Side-chain chemistry at a minibinder interface with an Arthrobacter DUF7793 protein

Target, a DUF7793 domain-containing protein from Arthrobacter (possibly one domain of it): MQRLVAADGRATLTLLAPNLQRLEWVARVSINPGDAQSVLAASRVLSKGEPYAILVIMTSIVDLPPDARAVFNAEPLVVAAALLGRGPMDEVLAAGACRAVHPTRFFLSESSAREWLELSLAARSP

Starting design, a 63-residue minibinder: SMTLKEKHIQIMKNQLENALEIAKDKAQLEEFIEAVGKYSHEVFGLTPEEVEQIKKEFREANQ

Predicted structure:
């Protein structure tokens, strides 16, 4: 499986399929705008500049301030983003994702998140 | 130039505002407020007194 590290080693992107990525963070990360920019640059490399769906693991994130969130929300190559958490706190942390230029949803189940991402990719027309 | 404690307090306040933005009704808002408070105590180490005061001020500001 192809992987890239970003955000000074604090984030890992994994290519799960040609148009599907997984984003994981080290424990207890506070994400700044530069970290978000680094992640998006790595995602673009993995996707070879093509549109992609992404599964974001939220459970290691302790802070996602508005300026960093705005960087993620503006990415035009994302077809859909699934934010996977374990409870209400992660759902609160994922707030503001509704302002993204792409469909973004919060999930408590990885299987449900992946199903939604696959449907979102399939609905995208050439 | 904020201290670590000041940063943690600001994070808790931002999370409470996020909770207000996404909650579908008052019951869910209370669930989120309690989750934010518990997280702030357990993870950031804010005292129960600090957490309760911040929650009280938030509720009063958003009646």

The site on the target comprised R69, P88, M89, E91, V92, L93, A95 and R99 in helices, and R28, V62 and D63 in loops. Nonpolar side chains thus shared the surface with charges of both signs. All structures and binding effects described here were computed, not measured.

The binder met this site with two helices. From helix 1, I11 lay against the target's D63, Q15 against M89, N18 against V92 and A95, A19 against V92, and I22 against E91 and A95, while E21 formed a salt bridge with R99. From helix 2, E31, F32 and V36 covered the target's P88, M89, E91 and V92 between them. Binder Y39 and F44 reached the target's V62, and binder V43 made a backbone hydrogen bond to R28. Each mutant was built on the current lead, the best design up to that point, and compared with it.

N18→D, in helix 1, was predicted to boost binding greatly. The asparagine had rested on the target's V92 and A95, whereas the aspartate kept A95 and formed a salt bridge with R69. The two side chains are nearly the same size, so the gain probably came from placing a negative charge within reach of the arginine. Farther away, binder Y39 gained a hydrogen bond to the backbone of target I61, and binder V43 settled against target V62. This mutant became the current lead.

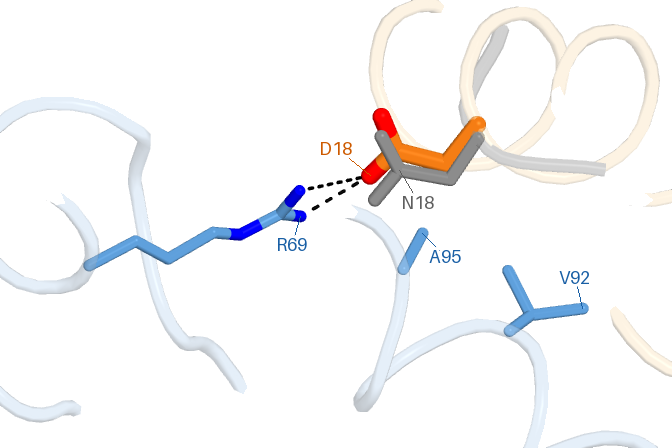
N18→D beside target R69, V92 and A95, with the old side chain in gray, the new one in orange and target residues in blue. In every panel, a dashed line is a polar contact in that particular model; only those that persist from model to model count as bonds in the text.

E31→I, in helix 2, left predicted binding about the same. Both side chains leaned on the target's P88, a contact that apparently could be made by the carbon stem of glutamate as well as by isoleucine. The lead kept E31.

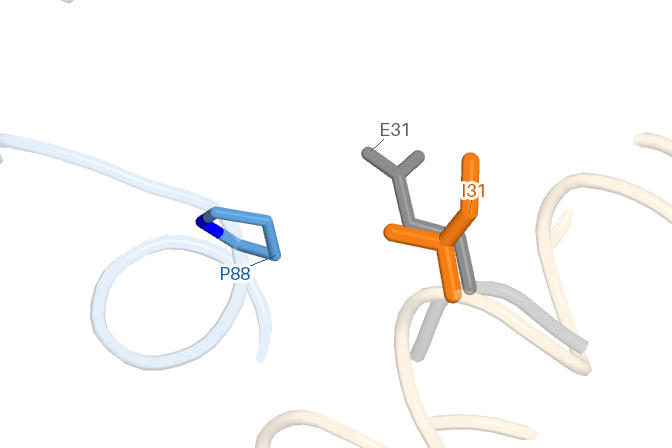
E31→I near target P88.

Together, I22→L and A35→V were predicted to diminish binding. In helix 1, leucine retained the target's E91 but lost A95. In helix 2, valine added the target's P88 to alanine's contact with M89, while binder E31 came away from P88. Either the shifted branch point or the added bulk could have spoiled the fit, and neither substitution was kept.

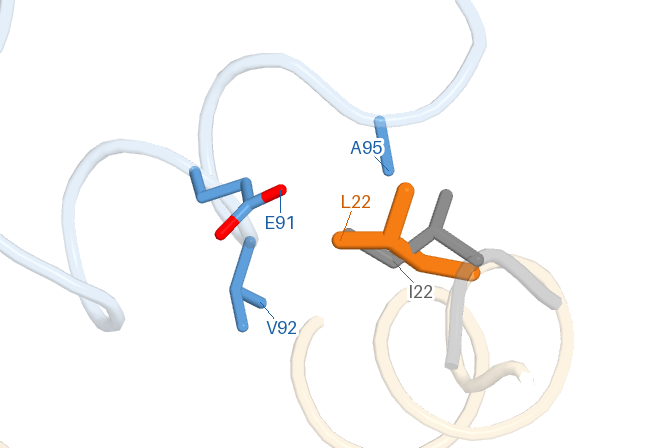
I22→L with target E91, V92 and A95.

Shortening a helix 1 acid with E21→D made no appreciable difference to predicted binding. Glutamate had formed a salt bridge with the target's R99, which aspartate only grazed. That bridge seemed to contribute little, perhaps because water competes well for charges at an interface's edge. E21 stayed.

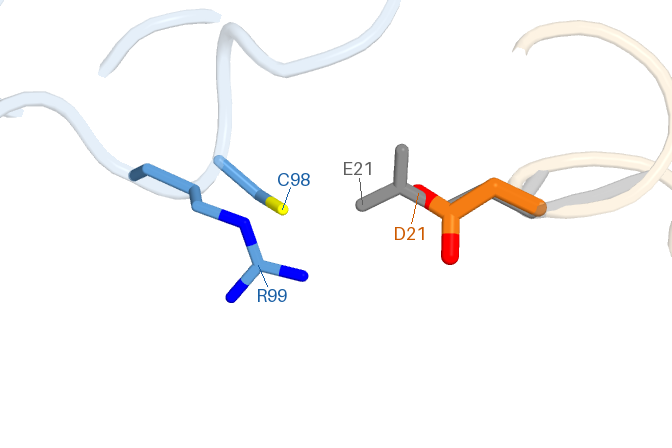
E21→D near target C98 and R99.

F32→H, in helix 2, was expected to diminish binding. Phenylalanine had spanned the target's P88, E91 and V92, but histidine no longer reached E91. Although binder I22 picked up target V92, the smaller, more polar ring was probably a poorer cover for this patch. The lead retained F32.

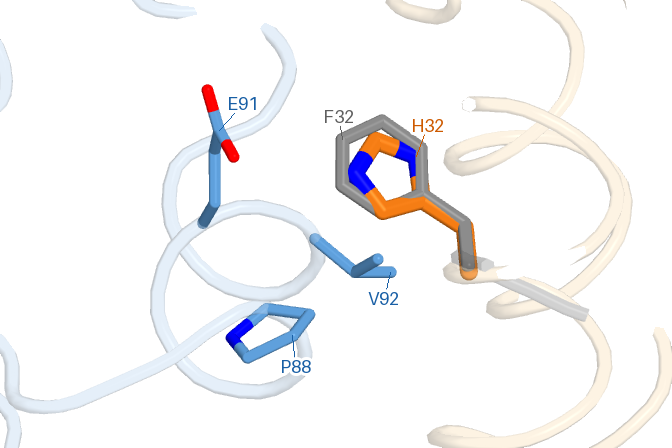
F32→H with target P88, E91 and V92.

Combining F32→R with V36→A was predicted to diminish binding sharply. The original helix 2 pair had covered the target's P88, M89, E91 and V92, and the mutant could not be placed on the target with confidence. Replacing a ring with a flexible cation while shrinking its neighbour plausibly removed too much nonpolar surface, though the two effects could not be separated. Both were discarded.

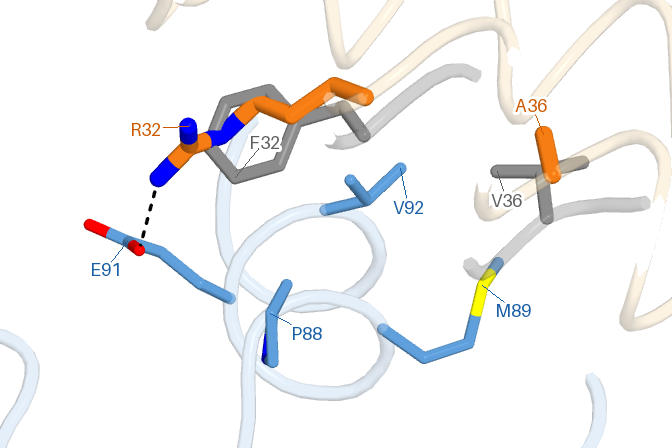
F32→R and V36→A with target P88, M89, E91 and V92.

With I11→F in helix 1, the prediction was for diminished binding. Both residues lay against the target's D63. Elsewhere, binder Y39 moved its hydrogen bond from the backbone of target I61 to that of V62, binder V43 lost V62, and binder Q15 gained target V92. The larger ring may have nudged the binder out of its seat along the loop. I11 remained.

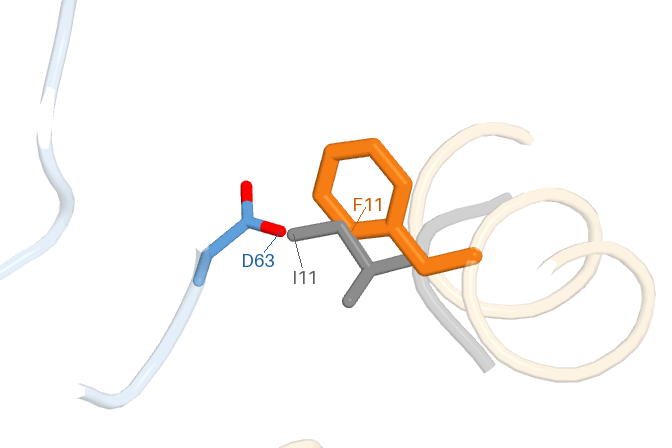
I11→F beside target D63.

F32→L brought a large predicted drop in binding. Leucine only brushed the target's P88 and V92 and missed E91. Binder I22 gained target V92, but binder A19 lost it, E31 left target P88, and Y39 lost its hydrogen bond to target I61. Since leucine is itself hydrophobic, this position appeared to need the reach and broad face of a ring as well. The substitution was dropped.

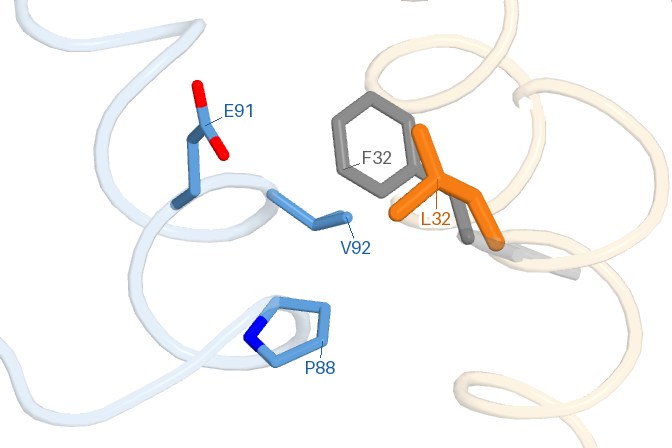
F32→L with target P88, E91 and V92.

The helix 1 pair Q15→R and A19→V was predicted to diminish binding severely. Arginine kept glutamine's contact with the target's M89, reached L93 and formed a salt bridge with D63, but it also came close to the positively charged R69. Valine, like alanine, touched target V92. Binder E31 and V43 lost their packing on the target, and Y39 lost its hydrogen bond. Charge repulsion, crowding at position 19 or both may have outweighed the new bridge, and the lead was unchanged.

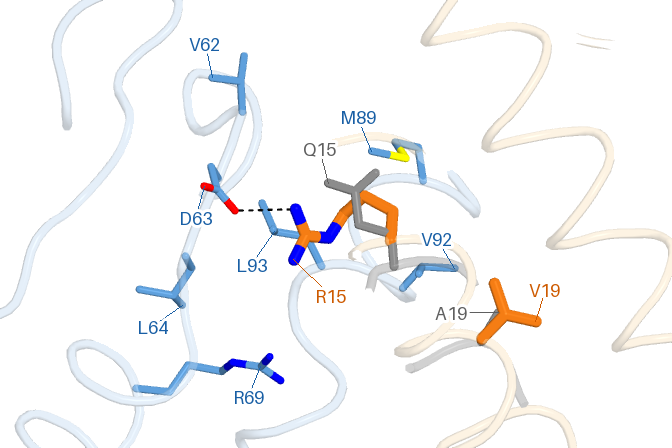
Q15→R and A19→V with target V62, D63, R69, M89, V92 and L93.

D18→P was also computed to diminish binding greatly. Aspartate had paired with the target's R69 and rested on A95, whereas the proline mutant had no reliable bound arrangement. Proline removes both the charge and a backbone hydrogen-bond donor, so it probably cost the salt bridge and distorted helix 1. D18 was retained.

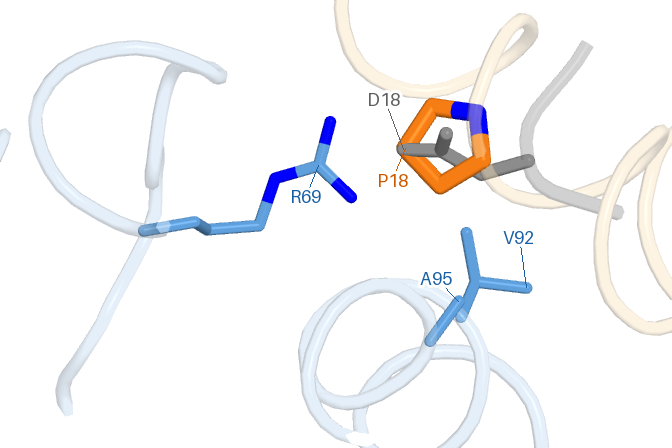
D18→P near target R69, V92 and A95.

For A35→N, the predicted loss of binding was large. Alanine had sat against the target's M89, and with asparagine the position of the binder became uncertain. A bigger, polar group likely suited this close nonpolar contact poorly, since a buried amide needs hydrogen-bond partners. The lead kept A35.

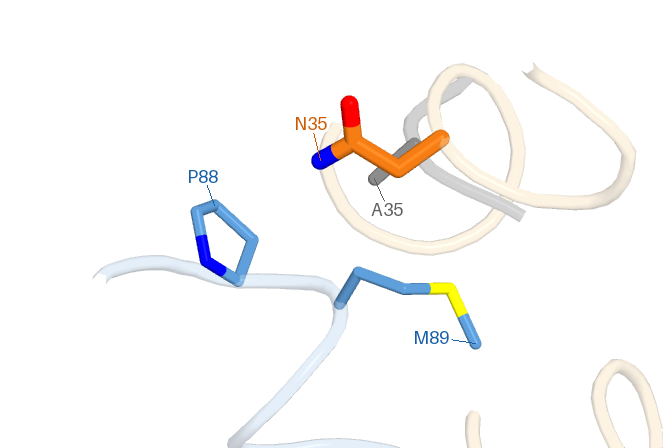
A35→N, overlaid on the earlier design's pose, near target P88 and M89.

Making I22→H and V36→W at once was predicted to diminish binding heavily. Isoleucine had touched the target's E91 and A95, and valine its M89 and V92, but no dependable complex emerged for the mutant. Either ring might have been too bulky for the space held by a branched aliphatic side chain. Neither was carried forward.

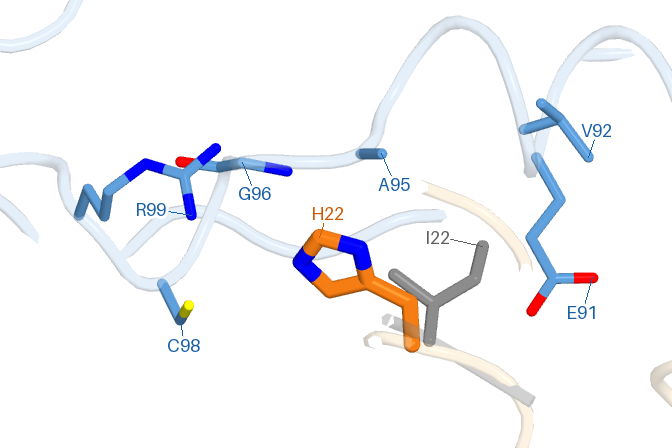
I22→H, overlaid on the earlier design's pose, with target E91, V92, A95 and R99.

E31→V with F44→S, both in helix 2, diminished predicted binding. Valine kept the contact with the target's P88, while serine gave up the light touch that phenylalanine had on V62 in the lead. The earlier tolerance of isoleucine at 31 cast suspicion on position 44, but this mutant could not settle the matter. Both original residues stayed.

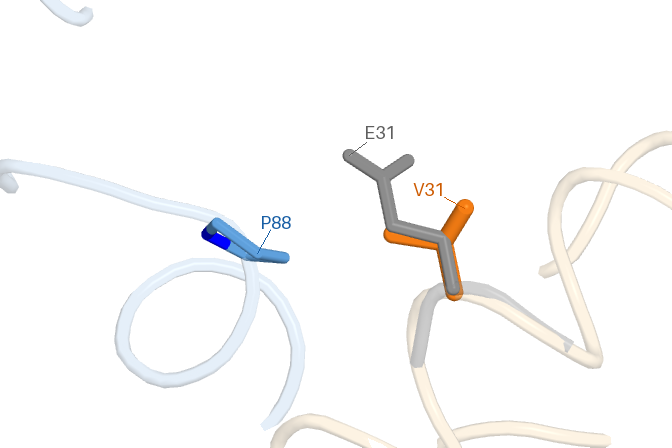
E31→V near target P88.

H8→N with Y39→H was predicted to boost binding substantially. Neither residue at position 8, in helix 1, made a lasting contact with the target. At 39, in helix 2, histidine preserved tyrosine's packing against the target's V62 and M89, but hydrogen-bonded to the backbone of V62 instead of I61. Binder Q15 also gained a hydrogen bond to target D63. The shorter ring may have let the binder sit more snugly against the loop, although an indirect contribution from N8 could not be excluded. Both substitutions entered the current lead.

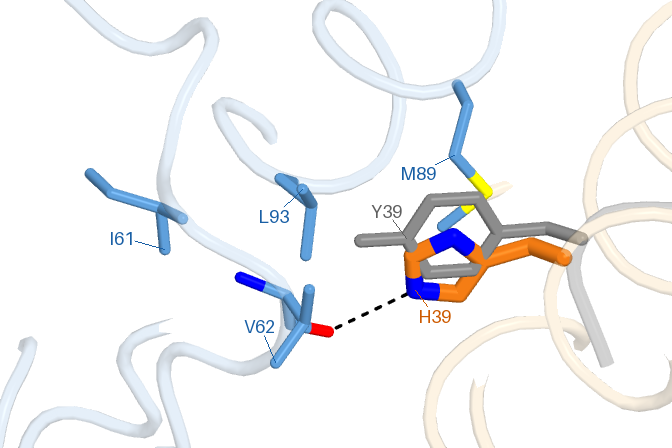
Y39→H with target I61, V62, M89 and L93.

A steep fall in predicted binding followed Q15→K with F44→L. In the current lead, glutamine hydrogen-bonded to the target's D63 and the backbone of V62. Lysine traded those bonds for a salt bridge with D63 and extended its packing from M89 to V92 and L93. Leucine only skimmed target V62, where phenylalanine now rested. As with arginine at 15, a new bridge accompanied a poorer design, perhaps because a neutral amide fitted here better, but both mutants carried a second substitution. The pair was set aside.

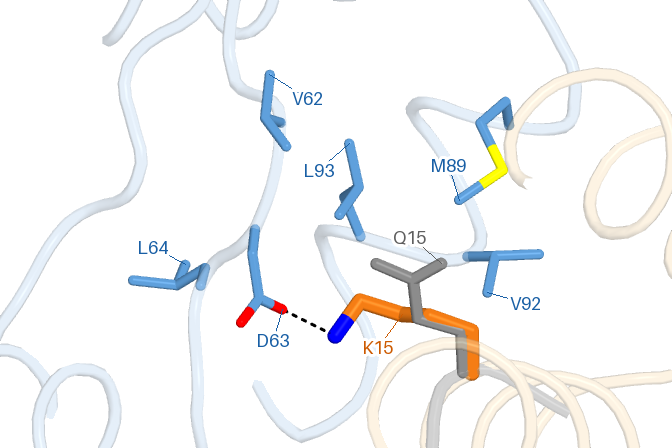
Q15→K with target V62, D63, M89, V92 and L93.

Predicted binding was essentially unmoved by E42→L in helix 2. Both side chains made only marginal contact with the target's R28, so there was probably little interaction to lose or gain. E42 remained.

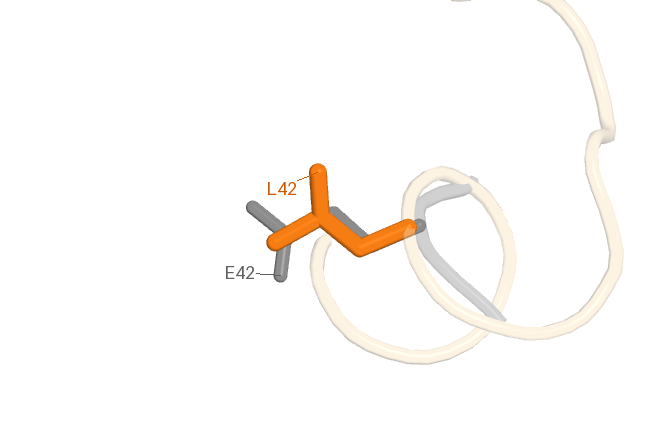
E42→L, with no target residue close enough to be drawn.

F32→Y had no clear effect on predicted binding. Tyrosine preserved the packing on the target's P88, E91 and V92 and added a hydrogen bond to E91, while binder I22 gained target V92. Set beside histidine and leucine, this suggested that the six-membered aromatic ring was what mattered. The new bond may merely have replaced bonds to water, and the lead kept F32.

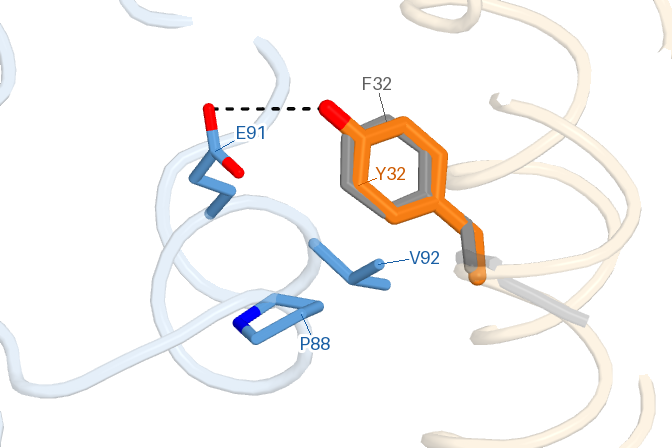
F32→Y with target P88, E91 and V92.

A19→G with V36→H was predicted to diminish binding greatly. Glycine scarcely reached the target's V92, on which alanine had rested, and histidine kept M89 but lost V92. Binder A35 also came off target M89. Loosened packing around V92 was a plausible cause, as was glycine's tendency to weaken helices, and neither substitution was adopted.

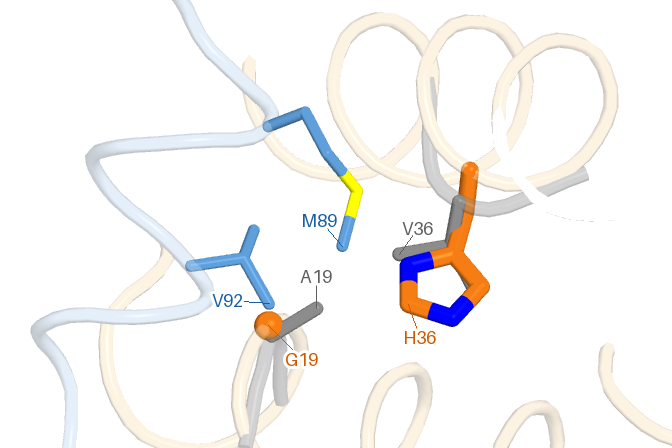
A19→G and V36→H with target M89 and V92.

The best design overall carried N18→D, H8→N and Y39→H. Its interface was modelled with confidence, and it was predicted to bind far better than the starting design.

Final design: SMTLKEKNIQIMKNQLEDALEIAKDKAQLEEFIEAVGKHSHEVFGLTPEEVEQIKKEFREANQ

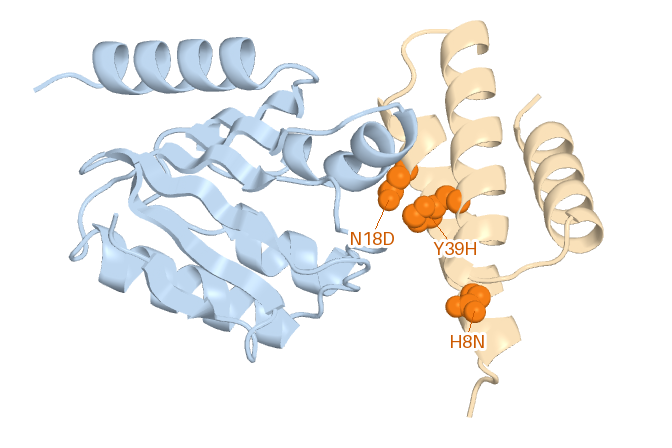
The final complex, with the target in pale blue, the binder in pale orange and side chains that differ from the start as orange spheres.

The predictions favored a close nonpolar fit over the target's P88, M89, V92 and A95. On the binder, that meant phenylalanine or tyrosine at 32 and alanine at 35. It probably also meant keeping A19, I22 and V36, though these were changed only in pairs. Around this core, the predictions favored aspartate at 18 to meet the target's R69. Along the target's V62 and D63, the preferred combination was hydrogen-bonding H39 (introduced with N8) and neutral Q15, flanked by I11 and F44.

Binder positions 21, 31 and 42 tolerated the single substitutions tried. The predictions argued against proline at 18, phenylalanine at 11, histidine or leucine at 32, and asparagine at 35. Less directly, they argued against a positive charge at 15, replacing F44, and resizing the side chains around the target's V92.